# A nanobody against a retrotransposon gag domain-containing protein

The target was a retrotransposon gag domain-containing protein from *Rossellomorea marisflavi*, possibly a single domain of it.

Target sequence: MRTIKGAALIGEFNILLREMRQKLNEANIDEYVRKFERLYKRLGKFNRKNKDARFKAGFVKAEEGTGRVIDFLKGPGDPAVYKEALEMLKKAVELMPGDKT

Starting nanobody, numbered sequentially along the chain: EVQLVESGGGLVQPGGSLRLSCAASGFTFGDAAMAWFRQAPGKEREGVSGILIVIGLTYYADSVKGRFTISSDNAKNTVYLQMNSLRPEDTAVYYCARVTLSGRFSISPEAADYWGKGTLVTVSS

Folding the sequences together gives this model.
Amino acid sequence: MRTIKGAALIGEFNILLREMRQKLNEANIDEYVRKFERLYKRLGKFNRKNKDARFKAGFVKAEEGTGRVIDFLKGPGDPAVYKEALEMLKKAVELMPGDKT
Amino acid sequence: EVQLVESGGGLVQPGGSLRLSCAASGFTFGDAAMAWFRQAPGKEREGVSGILIVIGLTYYADSVKGRFTISSDNAKNTVYLQMNSLRPEDTAVYYCARVTLSGRFSISPEAADYWGKGTLVTVSS
């Protein structure tokens, strides 16, 4: 149950990131900051309570990647910060058991 | 060496449209922030529009919002400015620049490290 909710949170990150790539503009930056901050808080809360070691590395990396997206959106728009966030999401997915085919 | 070459300027009647192009070379285009500036006679150079290419994030001066659209073609290393509903007040030399975007809502000439030579846009009857 908690592991299923954690995997759903990584899915939400992926969906939100895809939406942002299509829709982000100067008028809605703060909306996306709020969306990623809510997701970041939910991941952090989940990760503190998660007892399933099989998923821990992936969920921690997803929390870190979400934080880096927030840093990019609040900062000067450094492309290196954005690219680092994408690598953390990729690593988070790779660290999740199951769907590696 | 960084090069920025603008084209597409000309004479157009009020209400008309023009598309400016800026061909860029000498740097990693996909990592850049690019902007259009303009300078009317007797006025200071001002930011018109900018784009952070890595994510497609765009900025517009209030005076051009809804009329101008910035875009890029990353395969051609080219930035465009589509200018619609042109007004006499839009008459200026338009410059392409490579910039560091500071603040999410404004573009400053002080942020530009490379400039094109400019292309003249005249909006007149």

All structures and binding changes described here came from a model's predictions, not from measurements.

## The CDR2 loop and its CDR1 and CDR3 neighbours

The nanobody variant V54M+F105H was predicted to bind worse than the starting design, which served as the first reference. In CDR2, V54 had rested against target P79, Y82 and K83, while F105 in CDR3 had no consistent partner. Methionine is longer and more flexible than valine and may have fitted less well, but the variant could not be placed reliably on the target, leaving the cause open.

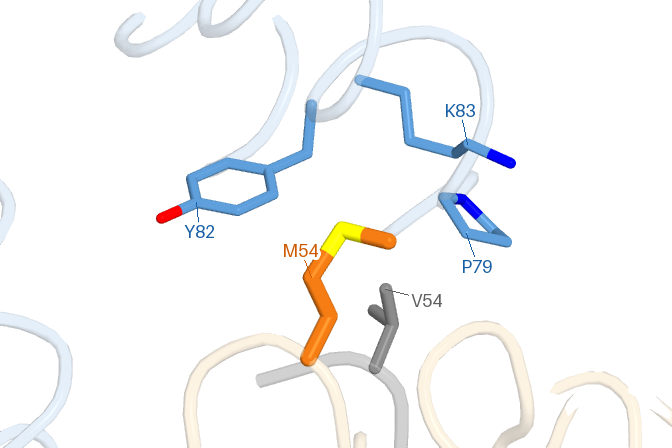
V54M is shown beside target P79, Y82 and K83, with the old side chain gray, the new one orange and target residues blue. Throughout, dashed lines are the polar contacts of just the one model drawn; the text counts only contacts that most of the models share.

With V54I+Y59I, both in CDR2, predicted affinity rose. Isoleucine kept valine's branched shape and its contacts, added packing against target F72, and formed a backbone hydrogen bond to target R21. I59 lay against target E26, as tyrosine had. Fuller hydrophobic packing may have outweighed two losses, the contact of binder L52 with target F72 and the salt bridge from binder R104 to target D30. The pair became the reference.

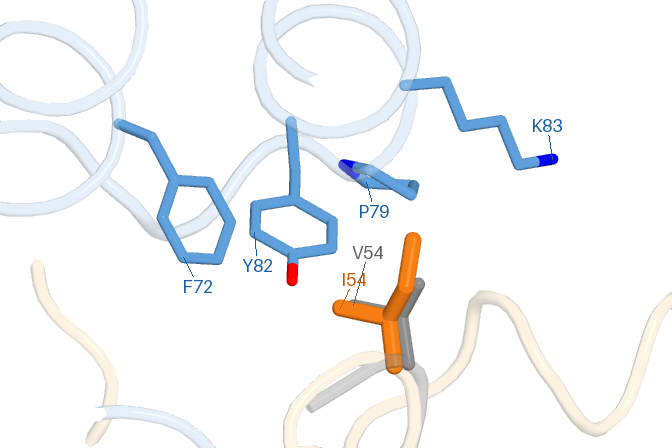
V54I is drawn with target F72, P79, Y82 and K83.

D31T+L101W was expected to reduce affinity sharply. D31 in CDR1 had touched target P79 and formed a salt bridge with target K83, which neutral threonine cannot do. L101 in CDR3 had only grazed target P76, G77 and P79. No dependable pose emerged, so the lost charge and the added bulk both remained possible causes.

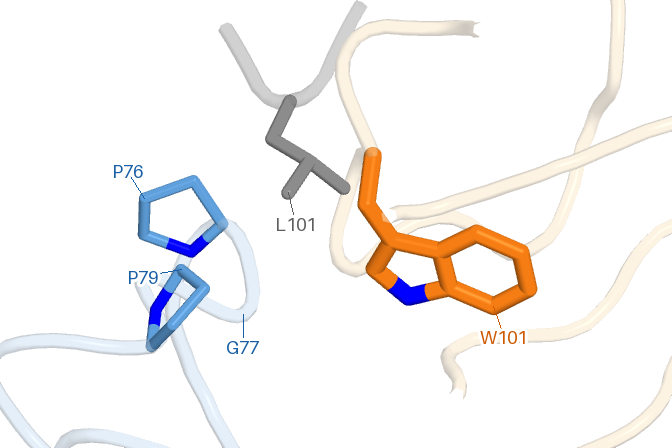
L101W appears alongside target P76, G77 and P79.

Computed binding went up with L52W+L101F. Both leucines had made only light contact. W52 in CDR2 now lay on target G77 and hydrogen-bonded to the backbone of target P76, while F101 covered the target loop from P76 through D78 and the helix residue P79. Prolines and exposed glycine backbone offer good surfaces for aromatic rings, which plausibly explains the gain. Binder R104 also regained its salt bridge to target D30, bonded to the backbone of target L73 and packed against target K74. Both changes were kept.

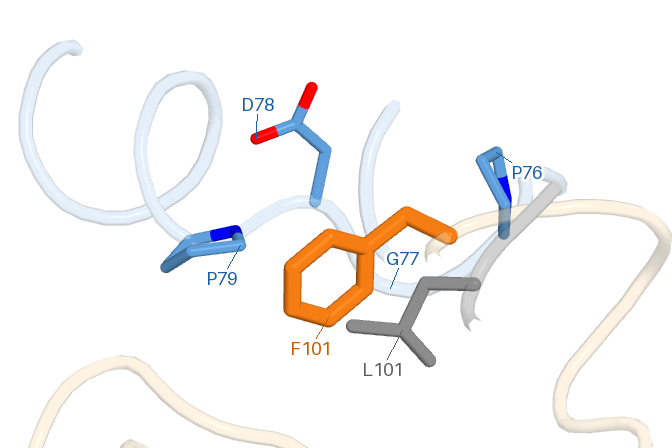
L101F is shown with target P76, G77, D78 and P79.

## The target surface around L24, I29 and F72

L57F+F105L was predicted to bind much worse. L57 in CDR2 had contacted target L24, N25 and I29, and F105 had by now settled against target I29, L73 and G77. Leucine might cover that largely nonpolar patch less fully than a ring, although the model gave no trustworthy complex in which to check.

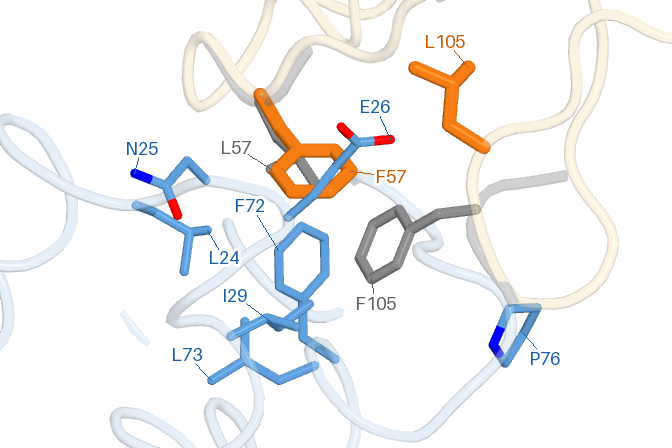
L57F and F105L are drawn among target residues including L24, I29, F72 and L73.

I55V+G56N+L57F+T100S was expected to enhance affinity. In CDR2, the smaller V55 preserved contacts with target L24, F72 and Y82, N56 brushed target L24 where glycine had no steady contact, and F57 added target E26 to leucine's partners. Position 100 in CDR3 stayed out of steady contact. Binder R104 reached target G75, and binder F105 reached target F72. All four changes entered the reference, with none separable as the cause. Since F57 was accommodated here, F105L became the likelier explanation for the preceding result.

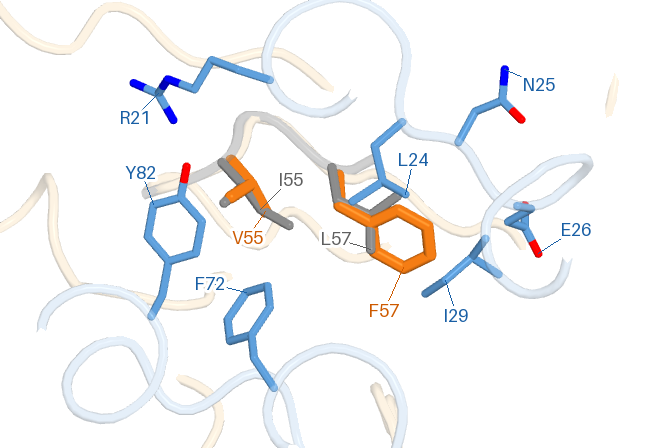
L57F and I55V appear with target residues including L24, E26, I29, F72 and Y82.

## The target's G75–D78 loop and the flanking helices

Predicted affinity fell with F101Y+G103S, both in CDR3. Y101 kept the same partners as phenylalanine, while S103 skimmed target P76 but no longer target G75. Binder W52 lost its hydrogen bond to target P76. The two added hydroxyls may have shifted the fit against this loop without earning a polar bond in return.

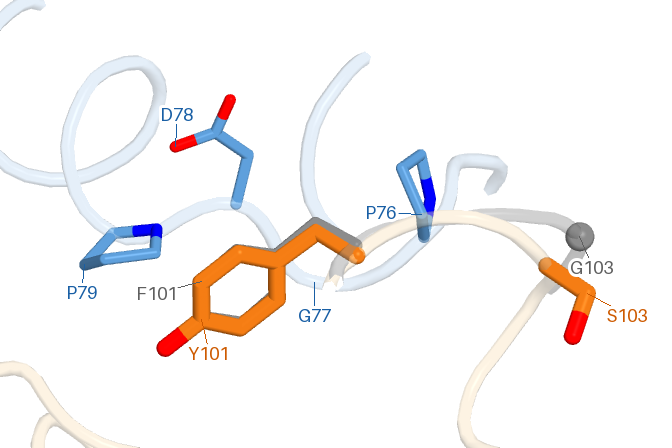
F101Y and G103S are shown near target P76, G77, D78 and P79.

V55F+F57V+T58A+R104E was far less likely to bind, by the model. It put a large ring where V55 had nestled among target L24, F72 and Y82, removed the ring at 57, and trimmed T58, which only skimmed target E26. It also replaced the arginine paired with target D30 by a like-charged glutamate. Repulsion was a reasonable suspect, but without a reliable pose the four changes could not be untangled.

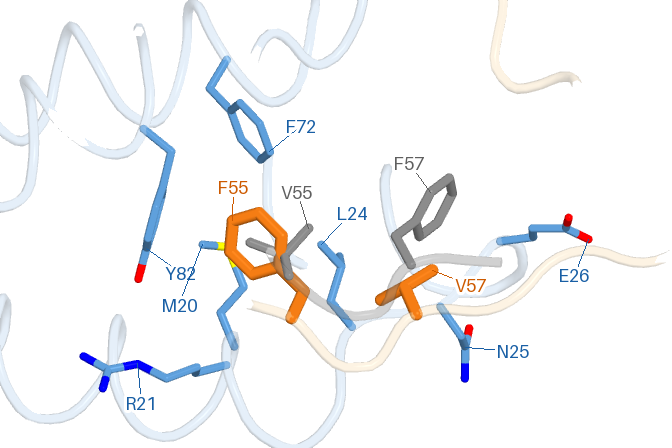
V55F and F57V are drawn with target residues including L24, E26, F72 and Y82.

Computed binding went down steeply with V55I+I59Y, which restored two starting residues. I55 touched target F72 and Y82 but lost target L24, while Y59 still met target E26. The binder also lost the W52 hydrogen bond, the I54 contact with target F72 and the R104 contact with target G75. The larger side chains may have disturbed the seating of a CDR2 that now carried W52 and F57.

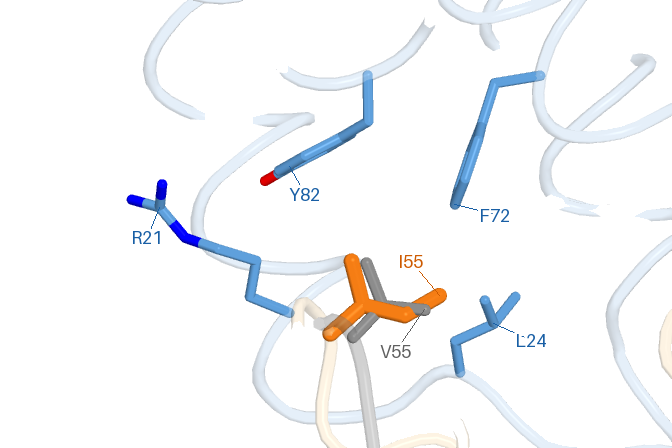
V55I is shown beside target R21, L24, F72 and Y82.

T58N+F101Y+G103M+F105V was also predicted to bind far worse. N58 remained marginal, and Y101 retained only a light touch on target P76. V105 lost all of phenylalanine's steady contacts, and M103 took over three of them, target F72, L73 and G77. Although binder R104 gained target I29, W52 lost its hold on target P76 and G77, and I54 lost target F72. Methionine seemed to occupy the ring's site at the expense of the surrounding fit.

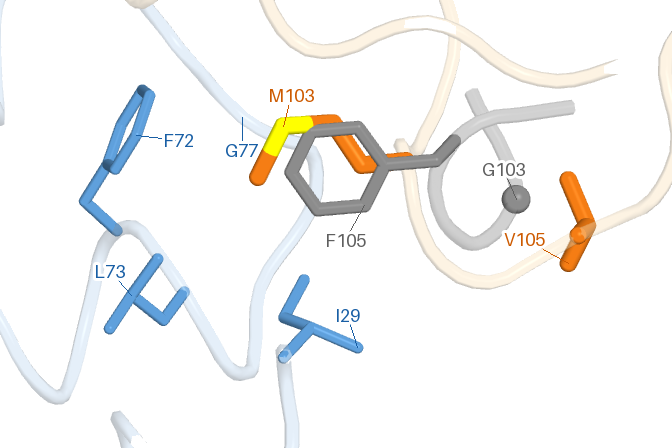
F105V and G103M appear with target I29, F72, L73 and G77, with the old binder laid onto the new pose.

W52L+I54V+F101L+S102T was expected to reduce affinity greatly. L52 packed against target F72 and G77 but had no side-chain donor for target P76. V54 lost target K83 while making the backbone bond to target R21, L101 only grazed the surface that phenylalanine had covered, and T102 lost serine's faint contact with target P76. Binder F57 left target I29, and the bonds from binder Y60 to target E26 and from R104 to target D30 disappeared. Together these losses suggested that the larger residues had supported the wider interface.

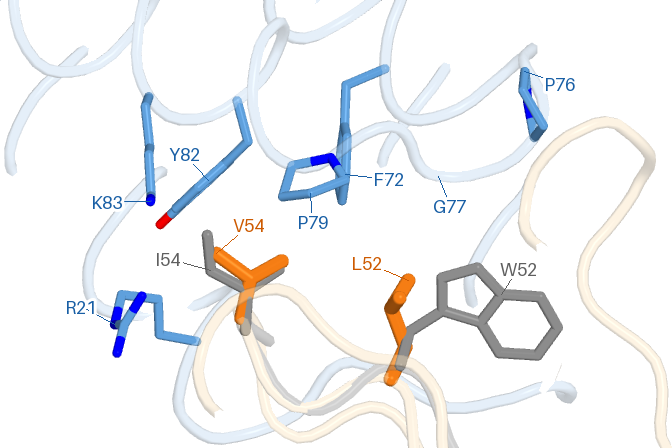
I54V and W52L are drawn with target residues including F72, P76, G77, Y82 and K83.

## The rim of the interface and the positions beside it

T58A+D113E was predicted to bind better. Position 58 in CDR2 only skimmed target E26 before and after, and position 113 in CDR3 had no steady contact either way. Binder R104 lost its packing against target G75. The contacts did not explain the gain, and this variant became the reference.

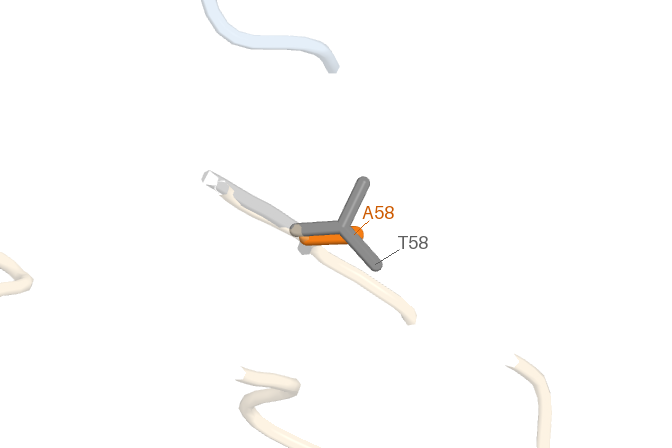
T58A is shown with no target residue close enough to be drawn.

Predicted affinity fell sharply with G103F+F105W. F103 made no steady contact, and W105 merely brushed target G75 instead of covering target I29, F72, L73 and G77. Binder I54 lost target F72, and Y60 lost its bond to target E26. The two larger residues probably could not settle into the space used by glycine and phenylalanine.

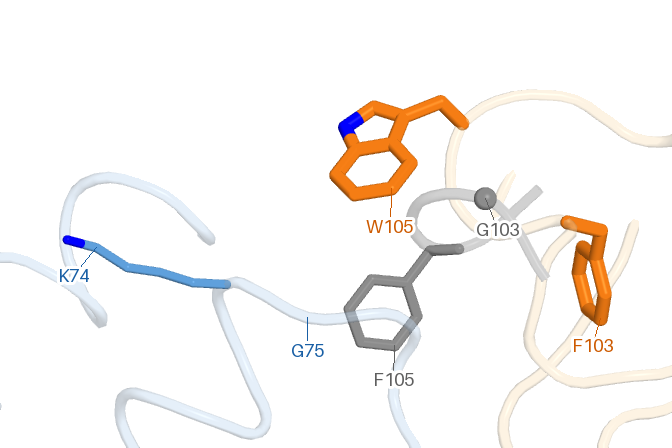
F105W and G103F appear near target K74 and G75, with the old binder laid onto the new pose.

By the model, F57V+I59M was much less likely to bind. F57 had spanned target L24, N25, E26 and I29, and I59 had rested on E26. Valine was probably too short to cover that stretch, though no reliable complex was obtained and methionine could also have contributed.

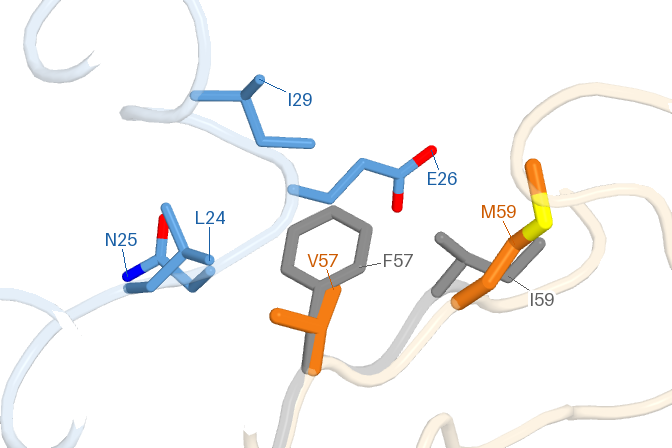
F57V and I59M are shown with target L24, N25, E26 and I29.

Computed binding dropped a long way with A58G+S102F+G103L+F105W. The variant removed a peripheral methyl group in CDR2 and enlarged three CDR3 residues, two of which had lightly touched the target loop around P76. Crowding was plausible, but the model found no convincing pose.

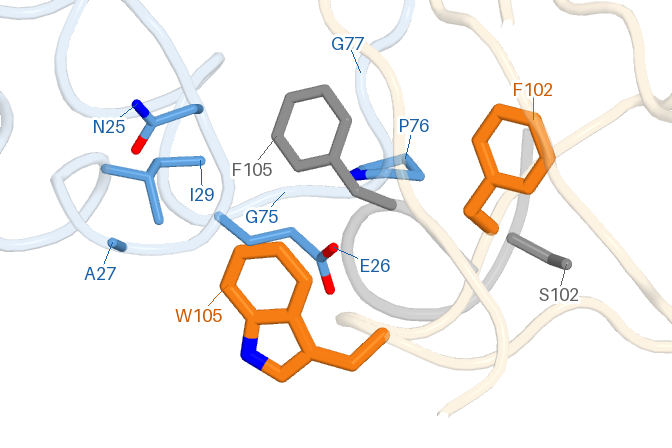
F105W and S102F are drawn near target residues including I29, G75, P76 and G77, with the variant laid onto the earlier design's pose.

F57Y+S102V was predicted to bind much worse. Y57 kept all of phenylalanine's partners, and V102 formed a backbone-to-backbone hydrogen bond with target P76. The binder gained packing from D31 to target K83, W52 to target F72 and R104 to target I29. However, D31 lost target P79, I54 lost target F72, and W52 lost its own bond to P76. The new contacts apparently came with a less favourable fit overall.

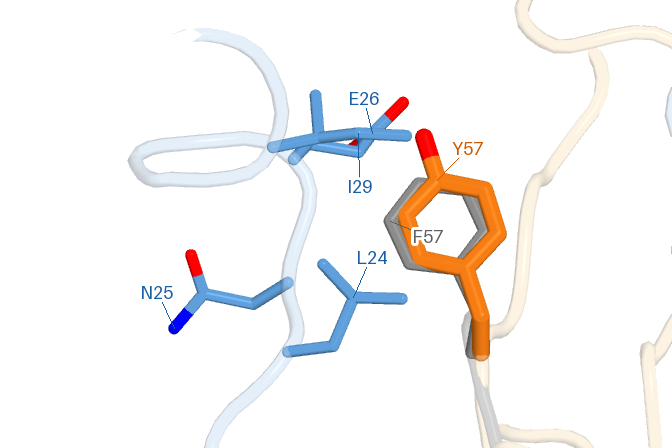
F57Y is shown beside target L24, N25, E26 and I29.

## The whole interface

The best design was the reference established by T58A+D113E, which also carried L52W, V54I, I55V, G56N, L57F, Y59I, T100S and L101F. It was predicted to bind far better than the start, and its interface was modelled with confidence.

Final nanobody: EVQLVESGGGLVQPGGSLRLSCAASGFTFGDAAMAWFRQAPGKEREGVSGIWIIVNFAIYADSVKGRFTISSDNAKNTVYLQMNSLRPEDTAVYYCARVSFSGRFSISPEAAEYWGKGTLVTVSS

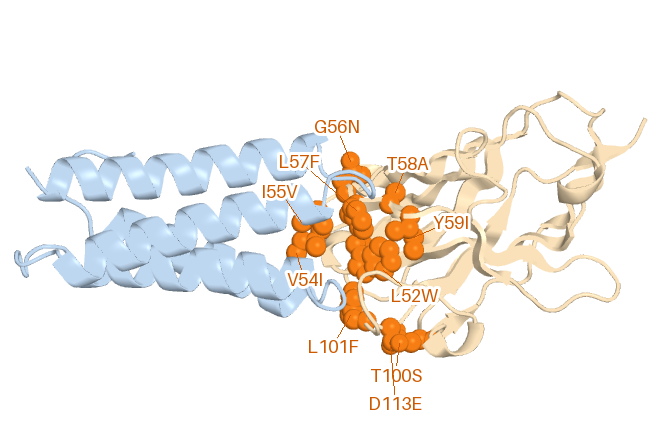
The final complex is shown with the target pale blue, the binder pale orange and side chains that differ from the start as orange spheres.

The predictions favoured a closely fitted hydrophobic centre, with the compact, branched I54 and V55 against target F72 and Y82. Around it they favoured aromatic rings: W52 and F101 on the target's P76–P79 stretch, F57 along target L24, N25, E26 and I29, and F105 on target I29, F72, L73 and G77. Polar anchors completed the site. Binder D31 paired with target K83 and binder R104 with target D30, while target E26 met the framework through K65 and the Y60 backbone, with I59 packed alongside.

Because changes always came in groups, the cautions apply to combinations. The predictions disfavoured variants that enlarged 55, 102 or 103, replaced F105, put valine at 57, added a ring hydroxyl at 57 or 101, or removed the charge of D31 or R104. Every variant seen to lose the W52 hydrogen bond to target P76 was predicted to bind worse, even when it gained contacts elsewhere.